# Side-chain swaps in a nanobody modelled against CheW

The starting design was a nanobody of 121 residues, modelled against the chemotaxis protein CheW from Opitutae. All structures, and the effects of every sequence change, came from computation rather than measurement.

Target sequence: MSSQISQSGDTDSSPSIAGKFLTFLLGSESYGIEVPSIREIIRMQQITPVPKMPEHVRGVINLRGKVIPVIDLRIKLDLPSAEATDKTCVIVLDIKSESNESALLGIVVDAVEEVLNIESDQIEPSPTHLWRKLR

Starting nanobody: QVQLVETGGGLVQPGGSLRLSCAASGFPFVALWAGWARQVPGKGLEWVSYIKIDGTTYYQDSVKGRFTISRDNAKSTVYLQMNSLKPEDTAVYYCATSNYYDDDDPEADSWGQGTQVTVSS

Computed backbone of the complex, before any changes:
Amino acid sequence: MSSQISQSGDTDSSPSIAGKFLTFLLGSESYGIEVPSIREIIRMQQITPVPKMPEHVRGVINLRGKVIPVIDLRIKLDLPSAEATDKTCVIVLDIKSESNESALLGIVVDAVEEVLNIESDQIEPSPTHLWRKLR
Amino acid sequence: QVQLVETGGGLVQPGGSLRLSCAASGFPFVALWAGWARQVPGKGLEWVSYIKIDGTTYYQDSVKGRFTISRDNAKSTVYLQMNSLKPEDTAVYYCATSNYYDDDDPEADSWGQGTQVTVSS
Repeated sequence: MSSQISQSGDTDSSPSIAGKFLTFLLGSESYGIEVPSIREIIRMQQITPVPKMPEHVRGVINLRGKVIPVIDLRIKLDLPSAEATDKTCVIVLDIKSESNESALLGIVVDAVEEVLNIESDQIEPSPTHLWRKLR
Repeated sequence: QVQLVETGGGLVQPGGSLRLSCAASGFPFVALWAGWARQVPGKGLEWVSYIKIDGTTYYQDSVKGRFTISRDNAKSTVYLQMNSLKPEDTAVYYCATSNYYDDDDPEADSWGQGTQVTVSS
């Protein structure tokens, strides 16, 4: 029974560095984002295209007066394209810089799944740190 | 559009208990914070308790230790267990949710129709 091994907590903080994640789907693959990084989750809405942006940047949305860039993770991760469904969501992330300034970024995902405690051995290494592929 | 259906209100004597339930549909409940506000006669709405998607909770001071909020994501339901009820708890209780995760006092995006809780002898 390995799922609760690190729940006792005080002695094993390094391998269980992950914490609480919201999981989501891109196609058949599951990914996770740390809950504290998430500002808002909304249904897919009309995205205003912006010229001269990289292919994975779908455009911008307006959330309560803020203009937020939106990326398509399928394109960025070189996954097959898909049409939006009634399960398609935009996850709005609060991204902190080294100067502790924040910026908002929207990520289109196929569906949100659940909030889980995730241990470090359940995630693949990621150079981006914004999202993690789940094993 | 999130739809919210409350149950569990009613008439109870002081010192008694009630459990409110609110079933949500129309949006992935796992992605919603959820909570309860109440309309006390002669006052506006006030937050009673809410629970964020990570399980973090808030309680107003007058209910701490007596009320417990919980969520069951598999059933898309938020609960409010109300113990040691007082006449001052008499109000219409509204379920509320939001997909916006403000650290301060959040504004709800969706509201239920309300359920009456009456505490009297």

Residues were numbered sequentially along each chain, without an antibody scheme. The binder's CDR3 lay along a target strand, where its Asn99 and Tyr101 formed main-chain hydrogen bonds with CheW's Ile41 and Arg39, respectively. CDR1 covered target Ile41 to Arg43 and reached the strand running from Val112 to Val115, while CDR2 met target Lys20, Val35 and Val115. Each mutant was made from, and compared with, the best design so far, termed the parent.

## p.Val30Ile and p.Ile53Leu

The first mutant altered Val30 in CDR1, which rested on target Glu114 and Val115, and Ile53 in CDR2, which touched target Val35 and Val115. The prediction was a large loss in affinity, and the starting design was retained. The mutant could not be placed reliably on CheW. Both swaps preserved hydrophobicity, so side-chain shape may have mattered around target Val115.

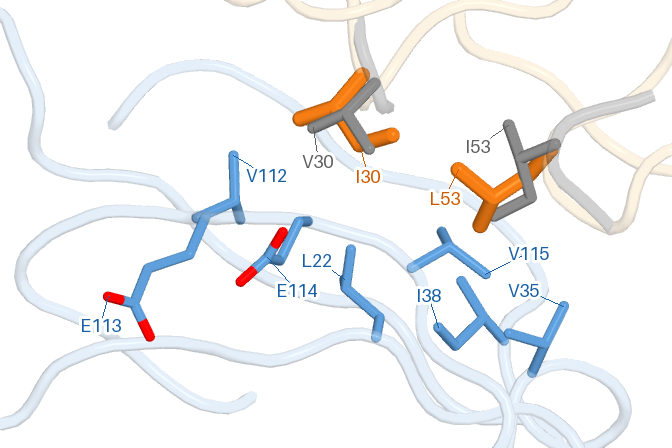
The p.Val30Ile and p.Ile53Leu swaps near target Val35, Glu114 and Val115, with old side chains gray, new ones orange and target residues blue. Here and below, any dashes link polar atoms that lie close in one sampled model; the description keeps to bonds found in a majority of the models.

## p.Phe27Leu and p.Tyr101Ile

Aliphatic residues replaced CDR1's Phe27, which lay over target Ile41, Ile42 and Arg43, and CDR3's Tyr101, which contacted target Ile38, Arg39 and Ile41. This mutant showed far poorer predicted binding and was discarded. No dependable pose emerged. The smaller side chains may have covered target Ile41 less well, although their effects could not be separated.

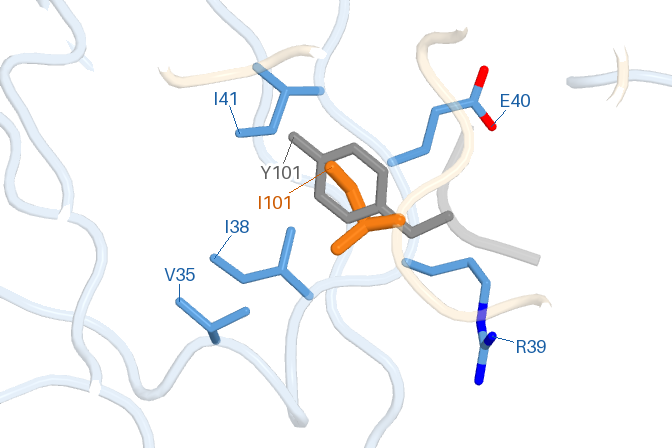
The p.Tyr101Ile swap, laid onto the parent's pose, beside target Ile38, Arg39 and Ile41.

## p.Ile53Thr and p.Tyr101Phe

These swaps introduced a hydroxyl at binder position 53, facing target Val35 and Val115, and removed one at position 101, beside target Ile38, Arg39 and Ile41. Together they sharply reduced predicted binding, and neither was kept. The binding geometry became uncertain, plausibly because polar threonine suited the target's valines poorly, though the loss of tyrosine's hydroxyl may also have contributed.

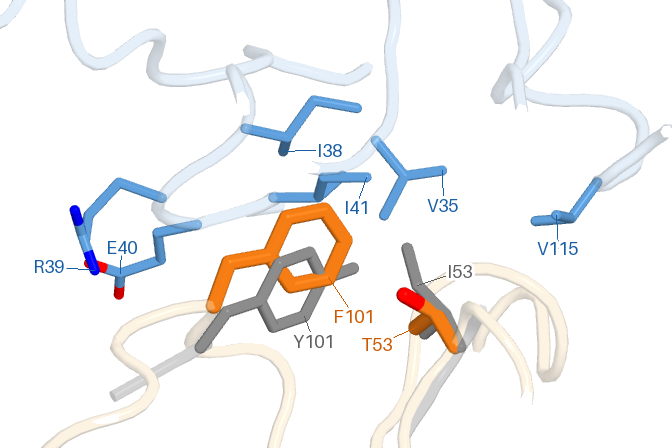
The p.Ile53Thr and p.Tyr101Phe swaps, superposed on the parent's pose, with target Val35, Ile38, Ile41 and Val115.

## p.Pro106Phe

Pro106 in CDR3, which had no persistent contact with CheW, became phenylalanine. The mutant was predicted to engage the target more strongly than the parent did, and replaced it. Phe106 made no persistent contact either, so the contacts did not explain the gain. Removing proline's backbone constraint may have let the loop settle differently.

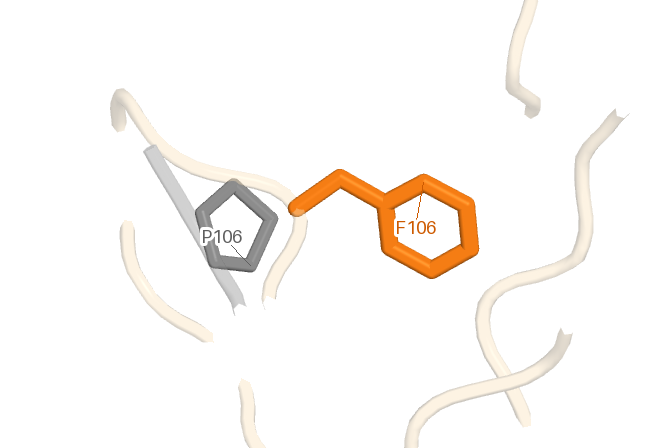
The p.Pro106Phe swap, with no target residue near enough to draw.

## p.Phe27Gln and p.Tyr101Met

Flexible side chains replaced the rings of binder Phe27, over target Ile41 to Arg43, and binder Tyr101, against target Ile38, Arg39 and Ile41. Binding was expected to be much looser than the parent's, and the mutant was dropped. It had no well-defined position on CheW. As with the earlier swaps of this pair, poorer packing around target Ile41 was a possible cause.

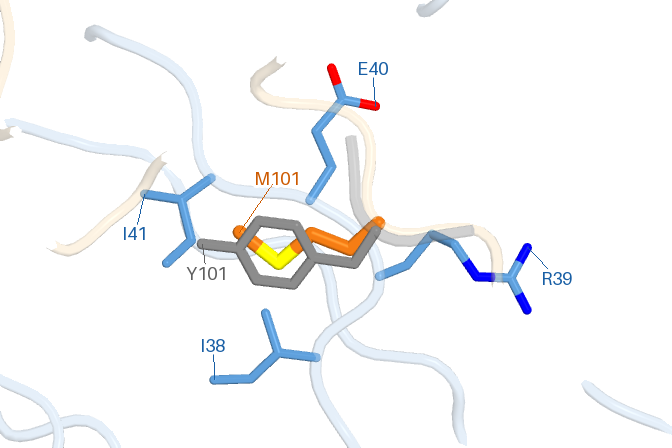
The p.Tyr101Met swap alongside target Ile38 to Ile41.

## p.Ile53Met, p.Asp54Asn and p.Tyr100Asp

In the parent, Ile53 touched target Val35 and Val115, Asp54 bonded through its backbone to target Lys20, and Tyr100 in CDR3 leaned on target Arg39, Glu40 and Arg64. Swapping all three gave a large computed loss in affinity, so the parent stood. No reliable complex was obtained. Repulsion between the new Asp100 and target Glu40 was one candidate explanation, and disturbed CDR2 packing another.

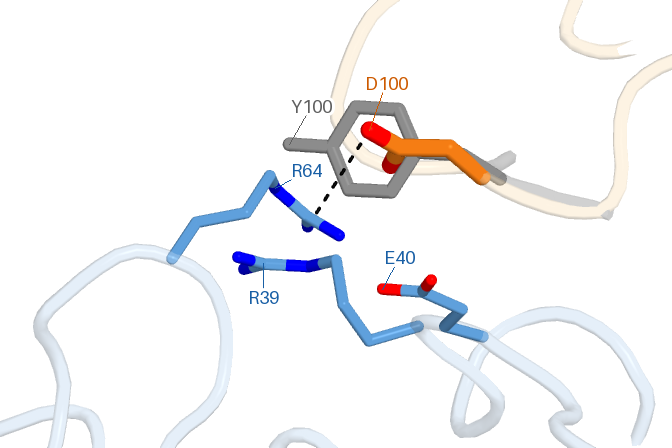
The p.Tyr100Asp swap among target Arg39, Glu40 and Arg64.

## p.Thr56Ser

This swap removed a methyl group from Thr56, a CDR2 residue without lasting target contacts. The mutant showed essentially unchanged predicted binding and was not adopted. Serine likewise formed no lasting contact, suggesting that the methyl group contributed little.

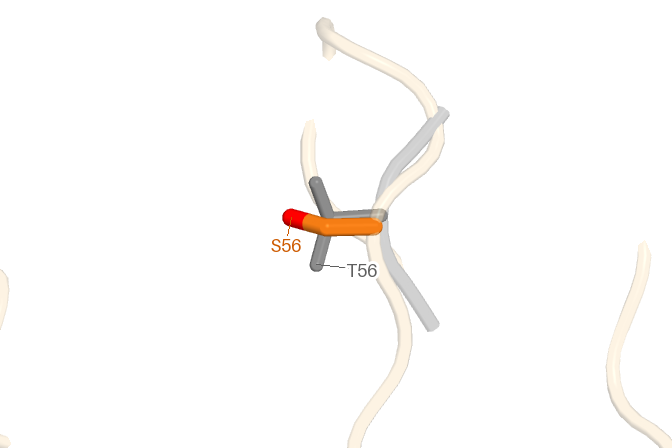
The p.Thr56Ser swap, with no target residue within drawing range.

## p.Gly26Leu, p.Ile53Ser and p.Tyr100Trp

This mutant changed each binding loop: Gly26, whose backbone bonded to target Arg43; Ile53, against target Val35 and Val115; and Tyr100, against target Arg39, Glu40 and Arg64. The combination greatly reduced modelled binding and was set aside. Its placement was too uncertain for contacts to be read. Added bulk at positions 26 and 100, or lost hydrophobic surface at 53, could have been responsible.

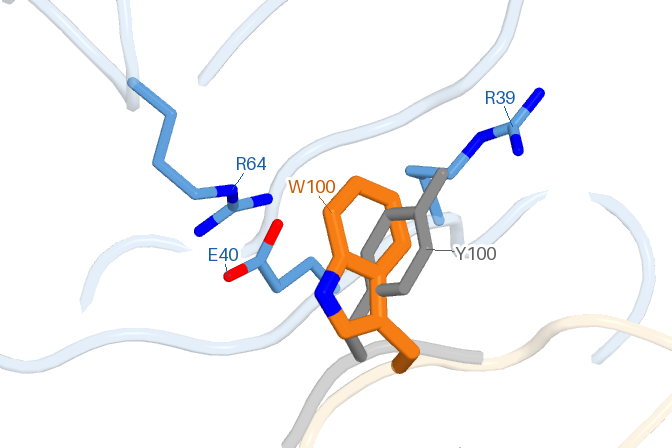
The p.Tyr100Trp swap beside target Arg39, Glu40 and Arg64.

## p.Gly26Asp, p.Val30Ile and p.Tyr100Asn

Here the swaps fell on Gly26, bonded to target Arg43; Val30, lying along target Glu113 to Val115; and Tyr100, spanning target Arg39, Glu40 and Arg64. The mutant was predicted to engage CheW far less strongly than the parent did and was rejected.

Asp26 preserved the backbone bond and Ile30 additionally reached target Val112, but Asn100 touched only target Glu40. Asparagine may have been too short to lie against the arginines, although either CDR1 swap could also have carried a cost.

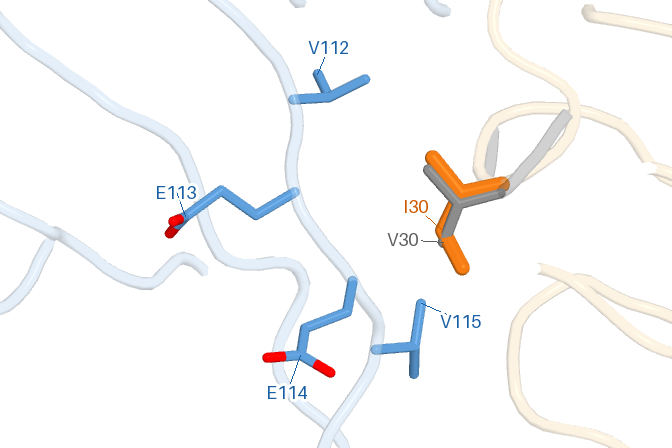
The p.Val30Ile swap against target Val112 to Val115.

## p.Asn99Thr

Asn99 in CDR3, which bonded to the backbone of target Ile41 through both its main chain and its side chain, became threonine. The mutant was computed to bind more loosely than the parent, so asparagine stayed. Thr99 only grazed target Arg39, Glu40 and Ile41, and the hydrogen bonds were gone. The shorter, branched side chain probably could not reproduce the amide's reach to the strand.

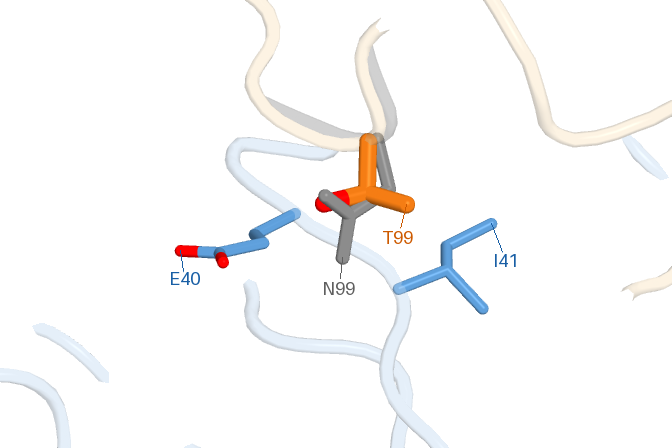
The p.Asn99Thr swap near target Glu40 and Ile41, with the parent laid onto the mutant's pose.

## p.Ala34Val, p.Ile53Leu and p.Phe106Pro

Of these binder residues, only Ile53 consistently touched CheW, at Val35 and Val115; Ala34 in CDR1 and Phe106 in CDR3 did not. The calculation gave a large loss in affinity, leaving the parent in place. No trustworthy pose was found. Restoring proline undid an earlier predicted gain, and leucine's different branching may have fitted the valines poorly, but no swap could be blamed alone.

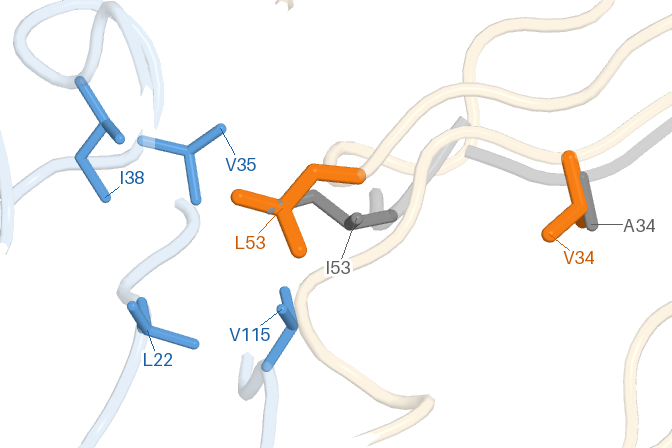
The p.Ile53Leu and p.Ala34Val swaps with target Leu22, Val35, Ile38 and Val115.

## p.Asp54Glu and p.Asp109Glu

Two binder aspartates were each lengthened by a methylene group: Asp54 in CDR2, which contacted target Lys20, and Asp109 in CDR3, which brushed target Arg64. The mutant showed better predicted binding and became the parent.

Glu54 rested against target Lys20 and Val35, though without the backbone bond in this model, while Glu109 formed a salt bridge with target Arg64. Greater reach with unchanged charge probably helped at one or both sites.

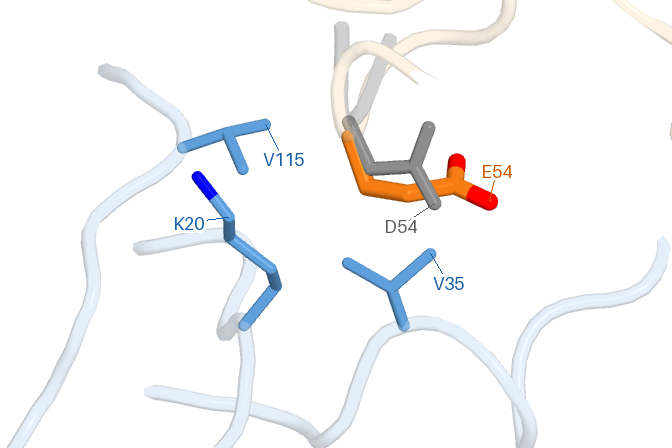
The p.Asp54Glu swap near target Lys20, Val35 and Val115.

## p.Thr56Ser in the Glu54 and Glu109 background

Binder Thr56, still lacking a stable partner on CheW, was again swapped for serine. This did not appreciably alter predicted binding, and threonine was retained. Ser56 found no partner either, consistent with a peripheral position.

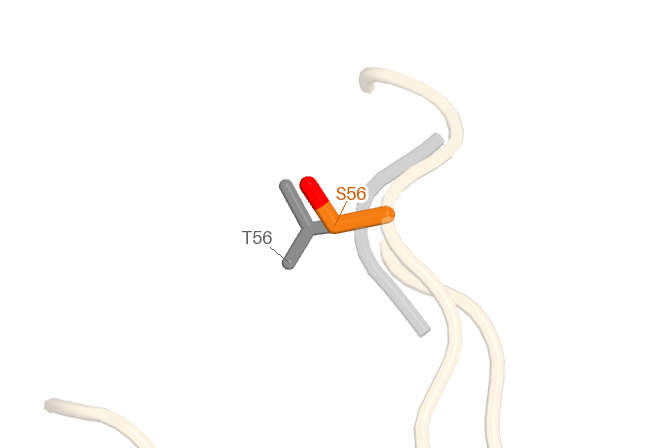
The p.Thr56Ser swap in this background, with no target residue close enough to show.

## p.Tyr100Arg, p.Tyr101Leu and p.Asp102Arg

Three consecutive CDR3 residues changed together. Tyr100 had touched target Arg39, Glu40 and Arg64, Tyr101 had covered target Ile38, Arg39 and Ile41, and Asp102 had only skimmed target Arg39. The mutant was predicted to engage CheW more strongly than the parent did, and all three swaps were carried forward.

Arg100 lay against target Glu40 and Arg64, despite sharing the latter's charge. Leu101 kept the main-chain bond to target Arg39 and the packing with Ile38 and Ile41, so a ring was dispensable in this setting. Arg102 lay along target Ile38 and Arg39, bonded to the backbone of Pro36 and formed a salt bridge with Asp94.

Elsewhere, binder Asp104 and Asp105 gained salt bridges to target Arg39, and binder Asn99 a hydrogen bond to target Glu40, while binder Glu109 lost its bridge to target Arg64. The wider polar network plausibly outweighed that loss and the closeness of the new arginines to the target's own.

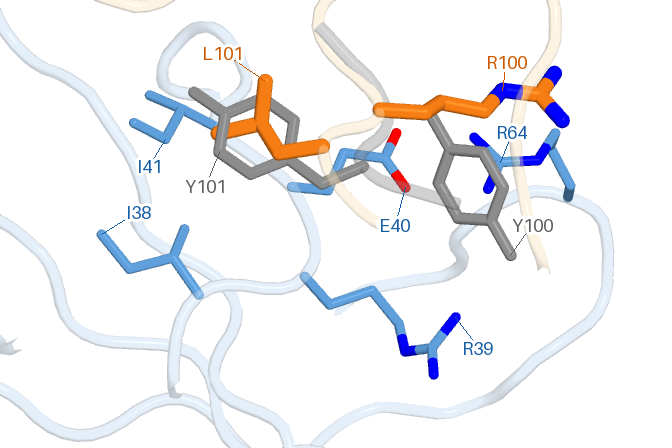
The p.Tyr100Arg and p.Tyr101Leu swaps with target Ile38 to Ile41 and Arg64.

## p.Leu101Arg and p.Arg102Lys

These swaps replaced binder Leu101, on target Ile38 and Ile41, and binder Arg102, linked to target Pro36 and Asp94. The mutant was expected to bind more loosely than the parent and was not kept.

Arg101 took over the links to Pro36 and Asp94 but left the isoleucines, and Lys102 made no consistent contact. Binder Ile53, Asn99 and Asp104 also lost their respective interactions with target Val115, Glu40 and Arg39. Moving the arginine apparently preserved its polar links at the expense of hydrophobic packing.

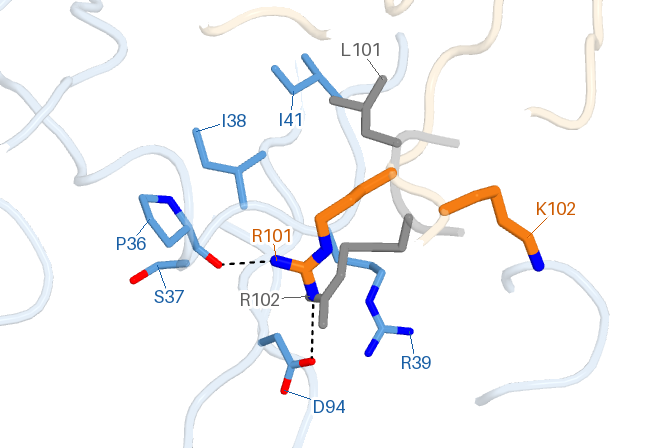
The p.Leu101Arg and p.Arg102Lys swaps near target Pro36, Ile38, Arg39, Ile41 and Asp94.

## p.Gly26Pro

Proline replaced Gly26, the CDR1 residue whose backbone bonded to target Arg43. This single swap severely reduced predicted binding, and glycine stayed. Pro26 had no stable hold on CheW, and in CDR3, Asn99 lost its bond to target Glu40 while Asp104 and Asp105 lost their bridges to target Arg39. Proline's ring probably prevented a backbone conformation open to glycine, with effects spreading beyond CDR1.

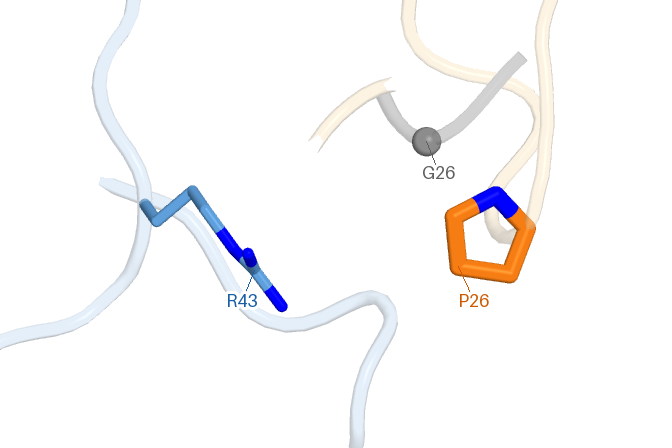
The p.Gly26Pro swap beside target Arg43.

## p.Val30Ala and p.Arg102His

Shorter residues replaced binder Val30, which lay on target Glu113 and Glu114, and binder Arg102, which reached target Pro36, Ile38, Arg39 and Asp94. The result was a predicted loss in affinity, and the parent was kept.

Ala30 made only glancing contacts. His102 touched target Arg39 and bonded to its backbone, but no longer reached Pro36 or Asp94. Binder Asp104 and Asp105 lost their bridges to target Arg39. A new backbone bond from binder Gln1 to target Arg43, and the separation of binder Asp105 from the like-charged target Glu40, apparently did not compensate.

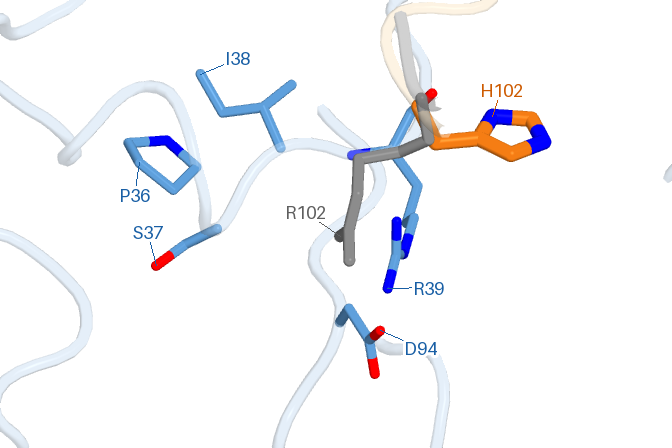
The p.Arg102His swap with target Pro36 to Arg39 and Asp94.

## The resulting design

The best design carried p.Asp54Glu, p.Tyr100Arg, p.Tyr101Leu, p.Asp102Arg, p.Pro106Phe and p.Asp109Glu. It was predicted to bind far better than the starting nanobody, through a confidently modelled interface.

Final nanobody: QVQLVETGGGLVQPGGSLRLSCAASGFPFVALWAGWARQVPGKGLEWVSYIKIEGTTYYQDSVKGRFTISRDNAKSTVYLQMNSLKPEDTAVYYCATSNRLRDDDFEAESWGQGTQVTVSS

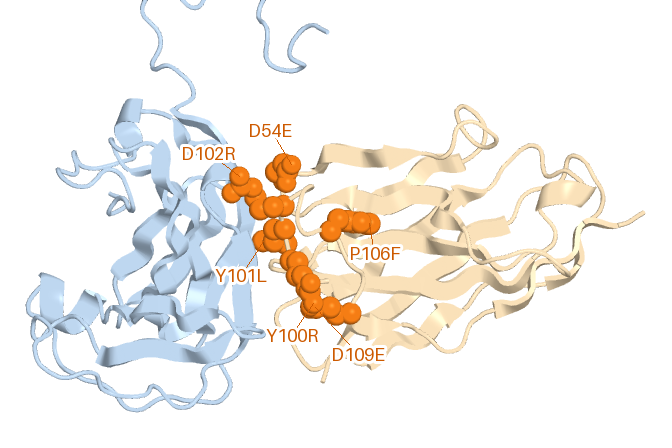
The whole final complex, with CheW pale blue, the binder pale orange and side chains differing from the start as orange spheres.

The predictions favored a binder that paired with the backbone of target Arg39 and Ile41 and covered the neighbouring hydrophobic side chains. Single swaps supported an amide at binder position 99, glycine over proline at 26, and phenylalanine over proline at 106. Evidence for aromatic Phe27, compact Val30 and branched Ile53 was less direct: every mutant that altered them had weaker predicted binding, but each carried other swaps.

Around this core, the predictions favored long charged side chains, tested only in combination. These were Glu54 near target Lys20, which arrived with Glu109, and Arg100 near target Glu40 with Arg102 reaching target Asp94, the arginines flanking a hydrophobic Leu101. Acidic residues at binder positions 104 and 105 complemented target Arg39, and Asp105 also paired with target Arg64. The changes to avoid, on this computed evidence, were rigidifying position 26, shortening 99 or 102, placing a charge at 101, and disturbing the packing against target Val35, Ile41 and Val115.